# Fitting an antibody to a pyridoxamine 5'-phosphate oxidase family protein

A binder at this site must cover aromatic and proline rings while also accommodating a charged, largely acidic loop. Burying nonpolar surface is generally favorable, but burying a charge without a partner is costly. Here an antibody Fv faces that problem on a pyridoxamine 5'-phosphate oxidase family protein from an Anaerolineales bacterium. All structures and changes in binding are computed, and none has been tested by experiment.

Target sequence: MSTQTIPAKAPARLLQERNIWLATNRPDGRPHLTPIWFIWQEDKIFICMKPDSVKARNLAANNAVALSLEDGSDVVICEGTAEYVAPPWSPALMAAFKAKYNWQIDEDKDYGHVMAITPQKWLSWGPA

Starting Fv: VH: QVQLVQSGAEVRKPGASVKVSCKASGDTFKWSDISWVRQAPGQGLEWMGGIVPANNTTNYAQAFQGRVTITANESTSTAYMELSSLRSEDTAIYYCARMSTYAWGFAYWGAGTLVTVSS VL: DIQMTQSPSTLSASIGDRVTITCRASEGISKYLAWYQQKPGKAPKLLIYKASNLESGAPSRFSGSGSGTDFTLTISSLQPDDFATYYCQQAYSGPLTFGGGTKLEIK

The two are predicted to dock like this:
Amino acid sequence: MSTQTIPAKAPARLLQERNIWLATNRPDGRPHLTPIWFIWQEDKIFICMKPDSVKARNLAANNAVALSLEDGSDVVICEGTAEYVAPPWSPALMAAFKAKYNWQIDEDKDYGHVMAITPQKWLSWGPA
Amino acid sequence: QVQLVQSGAEVRKPGASVKVSCKASGDTFKWSDISWVRQAPGQGLEWMGGIVPANNTTNYAQAFQGRVTITANESTSTAYMELSSLRSEDTAIYYCARMSTYAWGFAYWGAGTLVTVSS
Amino acid sequence: DIQMTQSPSTLSASIGDRVTITCRASEGISKYLAWYQQKPGKAPKLLIYKASNLESGAPSRFSGSGSGTDFTLTISSLQPDDFATYYCQQAYSGPLTFGGGTKLEIK
């Protein structure tokens, strides 16, 4: 159920599913939870957010995260750490956001804060 | 409002080192992307290297590899550029500049630091 | 490293002239080219980003065009404040690189 190796079902679901729930820590320790669009690429989960958002401020103070796909019966949970990704962003990453969400992240003046999440622990259960 | 304040002019002899500072204000320093760009008298702009403080990631122009060290101190919101083994041709104005994530260009510049290398 | 070649190196023009400055990349850089204006004794100032976008506060007489390897900065009607040196810079791939500059002088 808990493993450092990615569960066999996770890669296909991470490529296909459109939303992931992101948990971050506020500076005072209160949890913050929000859905977010994401790209699974290079064994990392990439997210793009507003630079002055609550989640960006939380990640500045504490980069520990937990992430869950939406299905509570067929569960994929990831715990890991987030790192900032400065431009230039890779063409492959930008193409992936464009293909999955029709989103040109380099043209969005409100969203310009990219984080790469390195998974450290996986939790998974339910139907194979 | 992002502002970059650089340390004052420096005079050095050949063979010495110089360390220039660049203090940032306005935006979160941790998420910044700070570069150093020099300009010798009457010459063009030359990118030397840069740092992303959040991951302490540096990148250097090949011409300066081995002589330049770029560092950052998050607690003081200050980036540093140290150039060693100075030569007379290193006499230049040294700028720090911050990348705009939206523009993919240097939207914010310091006023420059004159470094003079003379015997 | 991606090399940026600007031409001309020096340009003499009169107030009211239409001025063009070119920049060529040694390999494709898509739209990721910036233009800077620099006046004597001053830091460079971002003028155009992503080849064709005018930076906030820059005069509307400035425009940029191009994609891939060939780029142009245009001043539609030259004003006294425009006599400066102009630099292009690619932001596509590190290490970042500048063109050699174009000095725009009064005729």

Numbering is sequential within each chain, with antibody residues marked VH or VL. Initially, VH W31 lies against target L59, A60, Y84, H113 and M115, and VH W104 against target P87, P88, W89, M94 and D106. VL K31 forms salt bridges with target D106 and E107. Each design is built on and compared with the reference, the best sequence so far.

## Design 1: VH P53V and M99I

With VH P53V in CDR-H2 and M99I in CDR-H3, predicted affinity is higher. Neither position touches the target consistently before or after, so contacts do not explain the gain, although loop shape might. This design becomes the reference.

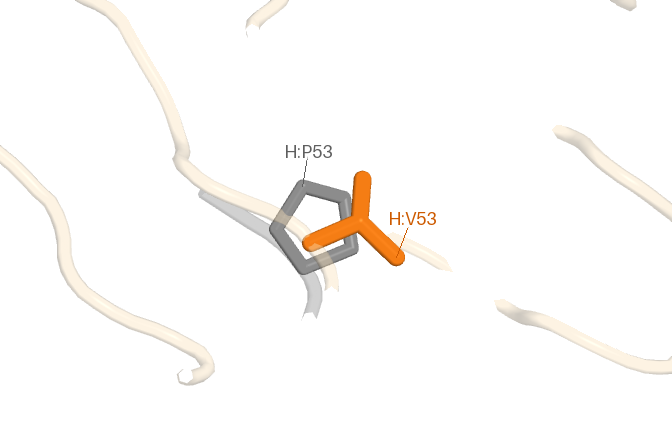
VH P53V, with no target residue near enough to draw; close-ups show old side chains in gray, new ones in orange and target residues in blue. Dashes in these pictures mark polar contacts in a single prediction; the discussion ignores those that don't recur across predictions.

## Design 2: VH N55Y and T101S, VL P95I

Combining VH N55Y, VH T101S and VL P95I makes predicted affinity much lower. In the reference, VH N55 hydrogen-bonds to the target Y84 backbone, VH T101 rests on target P87 and W89, and VL P95 makes no lasting contact. Tyrosine adds bulk and serine removes a methyl group, but the complex cannot be modeled reliably, leaving the cause open.

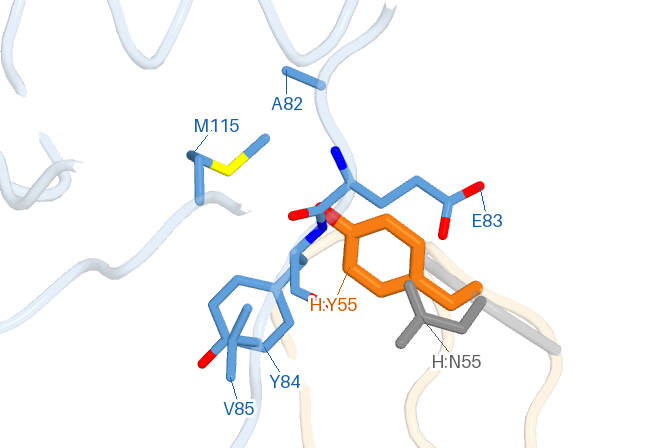
VH N55Y, overlaid on the reference pose, near target Y84, V85 and M115.

## Design 3: VH V52F and Y102R, VL K31N

Predicted affinity is far lower with VH V52F, VH Y102R and VL K31N, and the binding orientation becomes uncertain. Previously, VH V52 meets target Y84 and A86, and VH Y102 lies along target E107, D108 and K109. Arginine might seem suited to that acidic loop, but the same design removes the VL K31 charge that pairs with target D106 and E107.

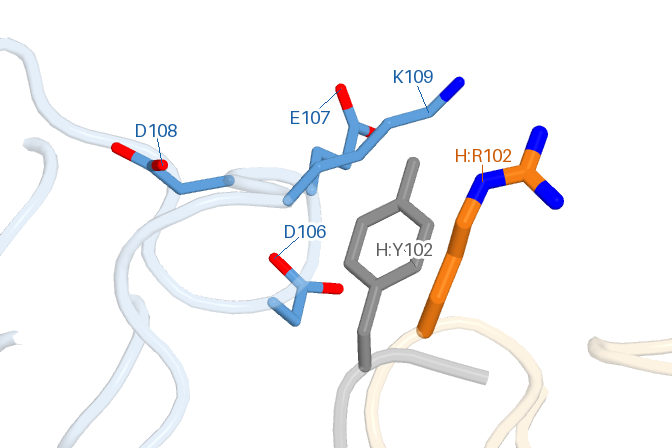
VH Y102R beside target D106, E107, D108 and K109.

## Design 4: VL Y32R and Y92I

VL Y32R and Y92I together give much lower predicted affinity. In CDR-L1, VL R32 turns a hydrogen bond with target D106 into a salt bridge, but neighboring VL K31 loses its bridges to target D106 and E107. The adjacent positive charges may compete. VL position 92 only grazes target P88 either way, though its replacement could also contribute.

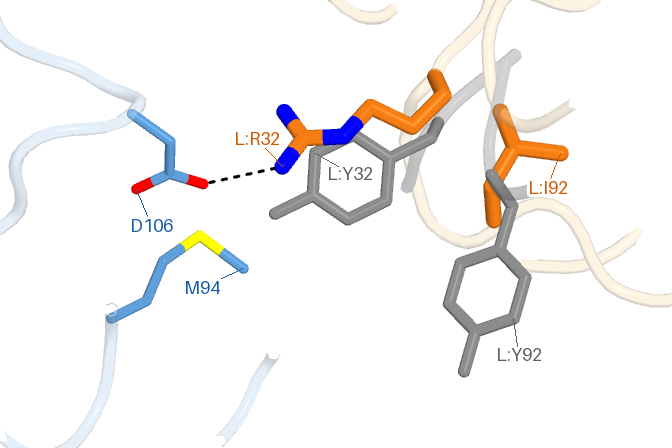
VL Y32R and Y92I with target M94 and D106.

## Design 5: VH D33N and Y102G, VL Y32R

The replacements VH D33N, VH Y102G and VL Y32R lower predicted affinity sharply, and no dependable pose emerges. VH D33 only brushes target A86 and P87 in the reference. The other replacements remove the rings that contact target E107 through K109 and target D106, respectively, and glycine may also loosen CDR-H3.

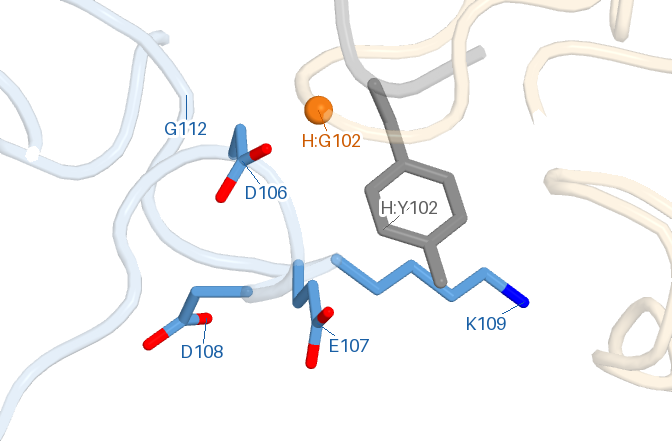
VH Y102G near target D106 through K109 and G112.

## Design 6: VH Y102M, VL Y49W and Y92I

For VH Y102M with VL Y49W and Y92I, predicted affinity is much lower. Methionine keeps contact with target K109 but gives up E107 and D108, perhaps because it is narrower than tyrosine. VL framework position 49 still makes no stable contact, and VL position 92 remains marginal. A new hydrogen bond from VH T101 to the target G112 backbone does not compensate.

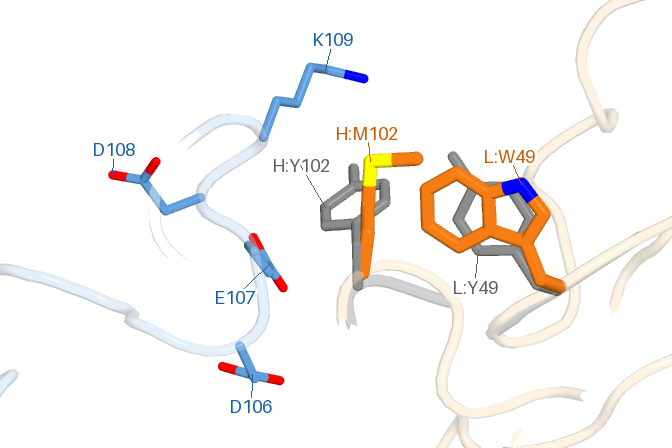
VH Y102M and VL Y49W with target D106 through K109.

## Design 7: VH V52F, A54F and T101D

Introducing VH V52F, A54F and T101D leaves predicted affinity far lower and the pose unresolved. Two large rings replace small side chains that both touch target Y84, which may cause crowding. Aspartate also brings a charge where threonine meets the largely nonpolar target P87 and W89.

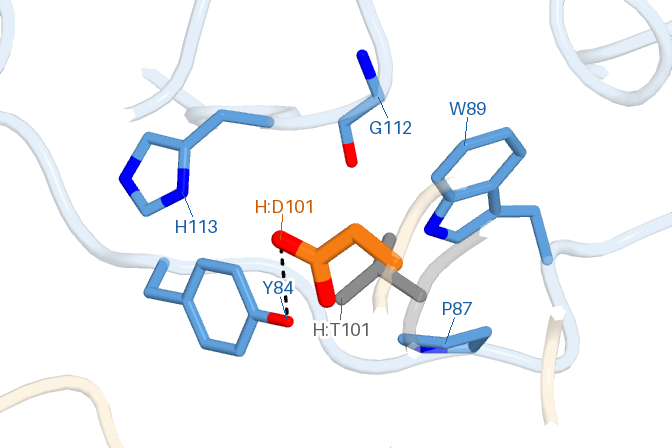
VH T101D among target Y84, P87, W89, G112 and H113.

## Design 8: VH T28I and T101H

Predicted affinity is higher with VH T28I and T101H. In CDR-H1, isoleucine adds contact with target R57, plausibly along its hydrocarbon stem. Histidine, both flat and polar, trades target P87 and W89 for P51 and G112 and hydrogen-bonds to the target K109 backbone.

VH K30 and W31 also gain hydrogen bonds to the backbones of target A60 and A56, respectively. Meanwhile VH Y102 loses target E107 and D108, and VH W104 loses target M94, so these contacts appear dispensable here. Both replacements enter the reference.

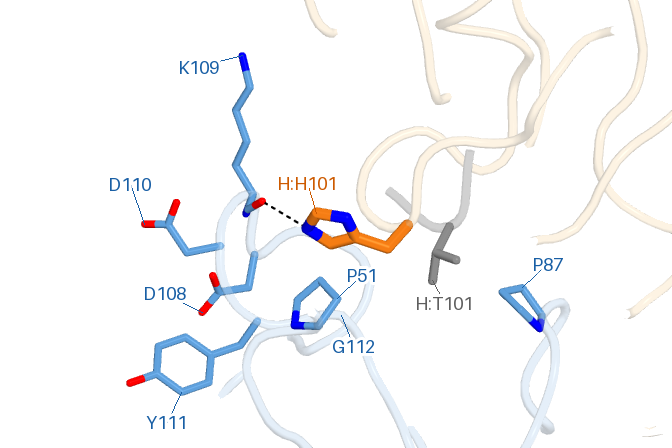
VH T101H near target P51, P87, K109 and G112.

## Design 9: VH V52F and VL K31N

Pairing VH V52F with VL K31N gives much lower predicted affinity and no trustworthy pose. The pair is thus damaging even without the VH Y102R of design 3. Excess bulk against target Y84 and A86, or the missing charge opposite target D106 and E107, could be responsible.

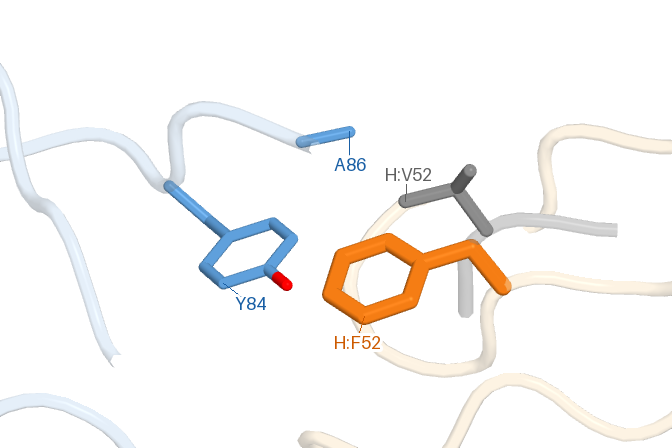
VH V52F beside target Y84 and A86.

## Design 10: VH W31S and W104M, VL N53K

With VH W31S, VH W104M and VL N53K, predicted affinity is far lower, and the model cannot place the Fv with confidence. Serine and methionine are unlikely to cover the broad patches that the tryptophans occupy around target Y84 and W89. VL N53 has only a glancing contact with target E107 beforehand, and the effect of lysine there is unknown.

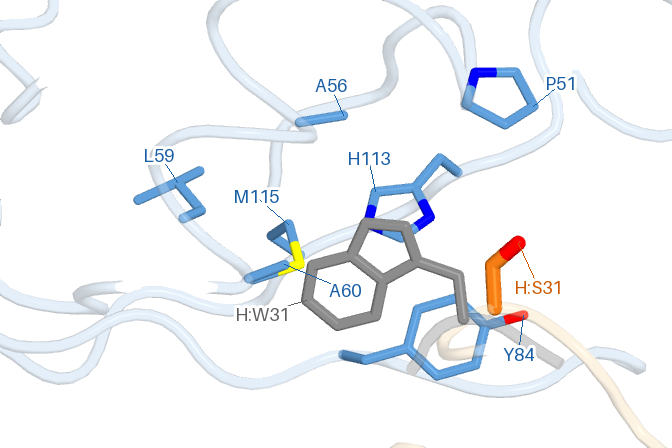
VH W31S near target A56, L59, A60, Y84, H113 and M115.

## Design 11: VH I28V and W104F, VL S56R

VH I28V, VH W104F and VL S56R yield much lower predicted affinity. The shorter valine only skims target R57, while phenylalanine keeps target P87, P88 and W89 but loses D106. Arginine puts a positive charge near target K109, which serine scarcely touched, and may be repelled. VH H101 also shifts from target P51 and K109 to Y84, and a new salt bridge between VL K50 and target E107 does not offset the changes.

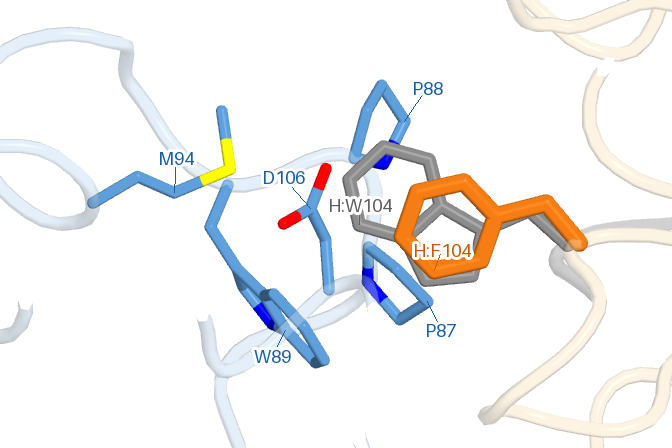
VH W104F with target P87, P88, W89, M94 and D106.

## Design 12: VH V52I and N55L, VL P95I

Together, VH V52I, VH N55L and VL P95I make predicted affinity higher. VH I52 retains target Y84 and A86, and leucine turns a by now marginal contact with target Y84 into packing. Moderate aliphatic side chains may suit this ring better than the aromatics tried earlier. VL position 95 still has no steady contact, while VL N53 gains a hydrogen bond to target E107. All three replacements are kept.

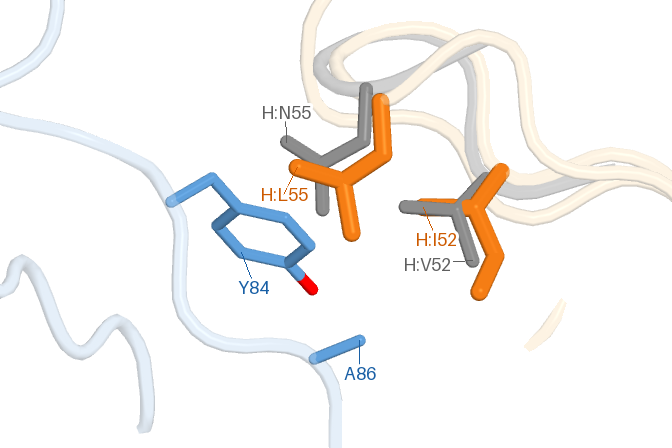
VH V52I and N55L beside target Y84 and A86.

## Design 13: VH W31N and W104K, VL S56D

Predicted affinity is much lower after VH W31N, VH W104K and VL S56D, with no credible pose. Aspartate could in principle complement target K109, which VL S56 just grazes. However, both tryptophans give way to polar side chains, probably a poor match for the surfaces around target L59 and P87.

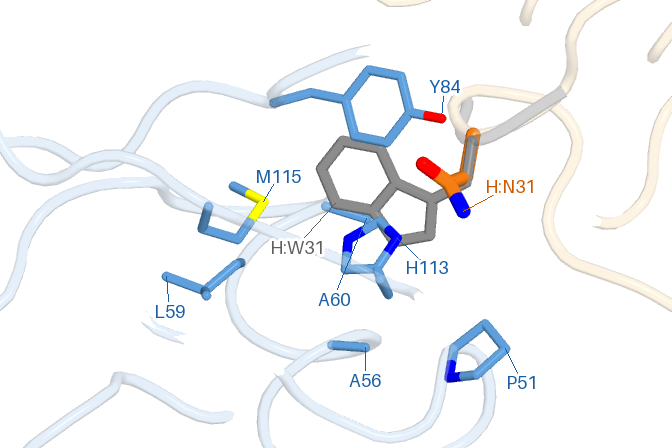
VH W31N, overlaid on the reference pose, near target L59, A60, Y84, H113 and M115.

## Design 14: VH T57K and F106L, VL G94Q

The combination of VH T57K, VH F106L and VL G94Q has higher predicted affinity. Neither VH position contacts the target steadily before or after. In CDR-L3, glutamine donates a hydrogen bond to the target P87 backbone, where glycine had no regular contact. That bond is a plausible source of the gain, though it is not tested alone. This design is the new reference.

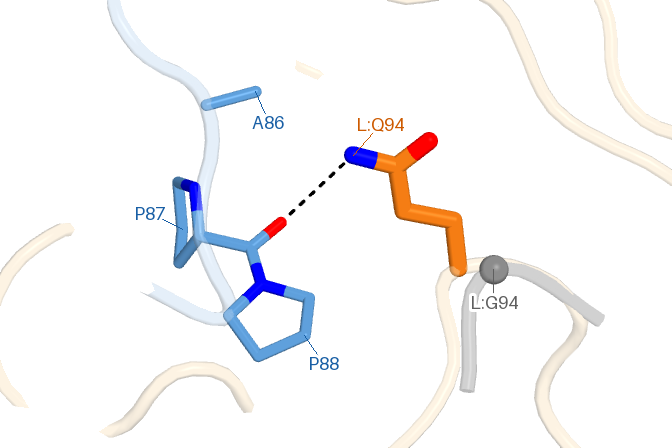
VL G94Q beside target A86, P87 and P88.

## Design 15: VH W104F and VL N53S

VH W104F with VL N53S lowers predicted affinity greatly. Phenylalanine loses target P88 this time, again suggesting that it is too small to span the tryptophan's patch. The shorter serine gives up the hydrogen bond to target E107, and VL Q94 loses its bond to target P87. Added contacts from VH K30 and H101 do not make up the difference.

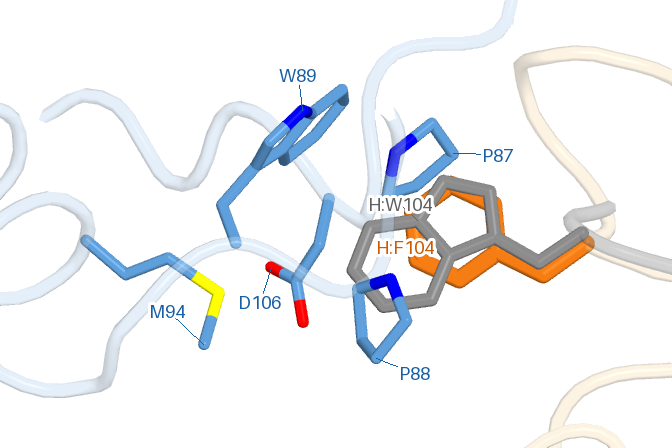
VH W104F among target P87, P88, W89, M94 and D106.

## Design 16: VH W31Y, A54F and Y102Q

With VH W31Y, A54F and Y102Q, predicted affinity is far lower. Tyrosine keeps much of the tryptophan's patch and adds a bond to the target A60 backbone, but loses target L59. Phenylalanine reaches beyond target Y84 to E83 and M115, whereas glutamine largely lets go of target K109. VH H101 trades target P51 for a bond to Y84, and VL N53 loses its bond to target E107. The new contacts evidently do not outweigh the cost.

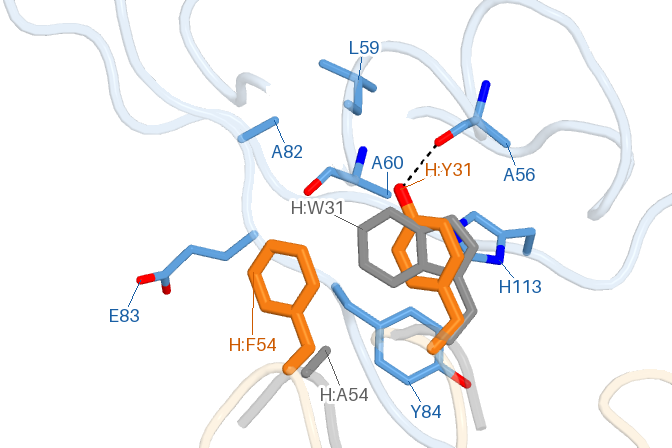
VH W31Y and A54F near target A56, L59, A60, E83, Y84 and H113.

## What the target asks of a binder

Design 14 is the best overall, carrying the replacements from designs 1, 8 and 12 along with its own. Its interface is modeled with confidence, and its predicted affinity is much higher than that of the starting Fv.

Final Fv: VH: QVQLVQSGAEVRKPGASVKVSCKASGDIFKWSDISWVRQAPGQGLEWMGGIIVALNKTNYAQAFQGRVTITANESTSTAYMELSSLRSEDTAIYYCARISHYAWGLAYWGAGTLVTVSS VL: DIQMTQSPSTLSASIGDRVTITCRASEGISKYLAWYQQKPGKAPKLLIYKASNLESGAPSRFSGSGSGTDFTLTISSLQPDDFATYYCQQAYSQILTFGGGTKLEIK

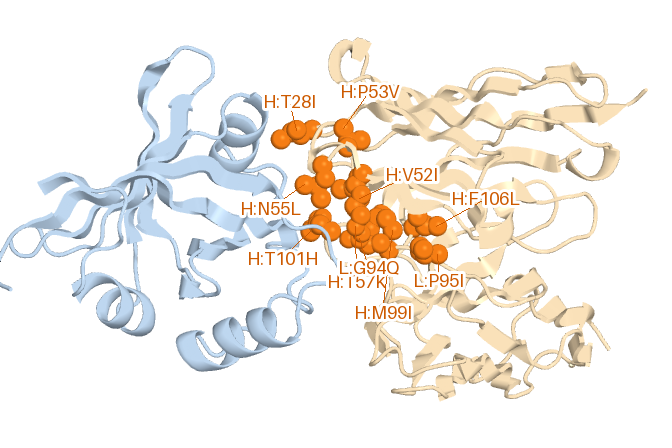
The final complex, with the target in pale blue, the Fv in pale orange and side chains that differ from the start as orange spheres.

Because replacements come in groups, individual preferences are inferences. The predictions favor tryptophans at VH 31, over target L59, A60, Y84, H113 and M115, and at VH 104, over target P87, P88, W89 and D106. Around them, they favor isoleucine at VH 28 against target R57, and compact aliphatic side chains at VH 52 and 54 against target Y84. Leucine is also accepted at VH 55, though its packing is not evident in the final model.

At the charged loop, the predictions favor VH H101 and Y102 by target K109, VL K31 paired with target D106 and E107, and hydrogen bonds from VL Y32, K50 and N53. VL Q94 adds a bond to the target P87 backbone. They disfavor designs that shrink either tryptophan, put aromatic rings in CDR-H2 near target Y84, replace VH Y102, neutralize VL K31 or place an arginine beside it.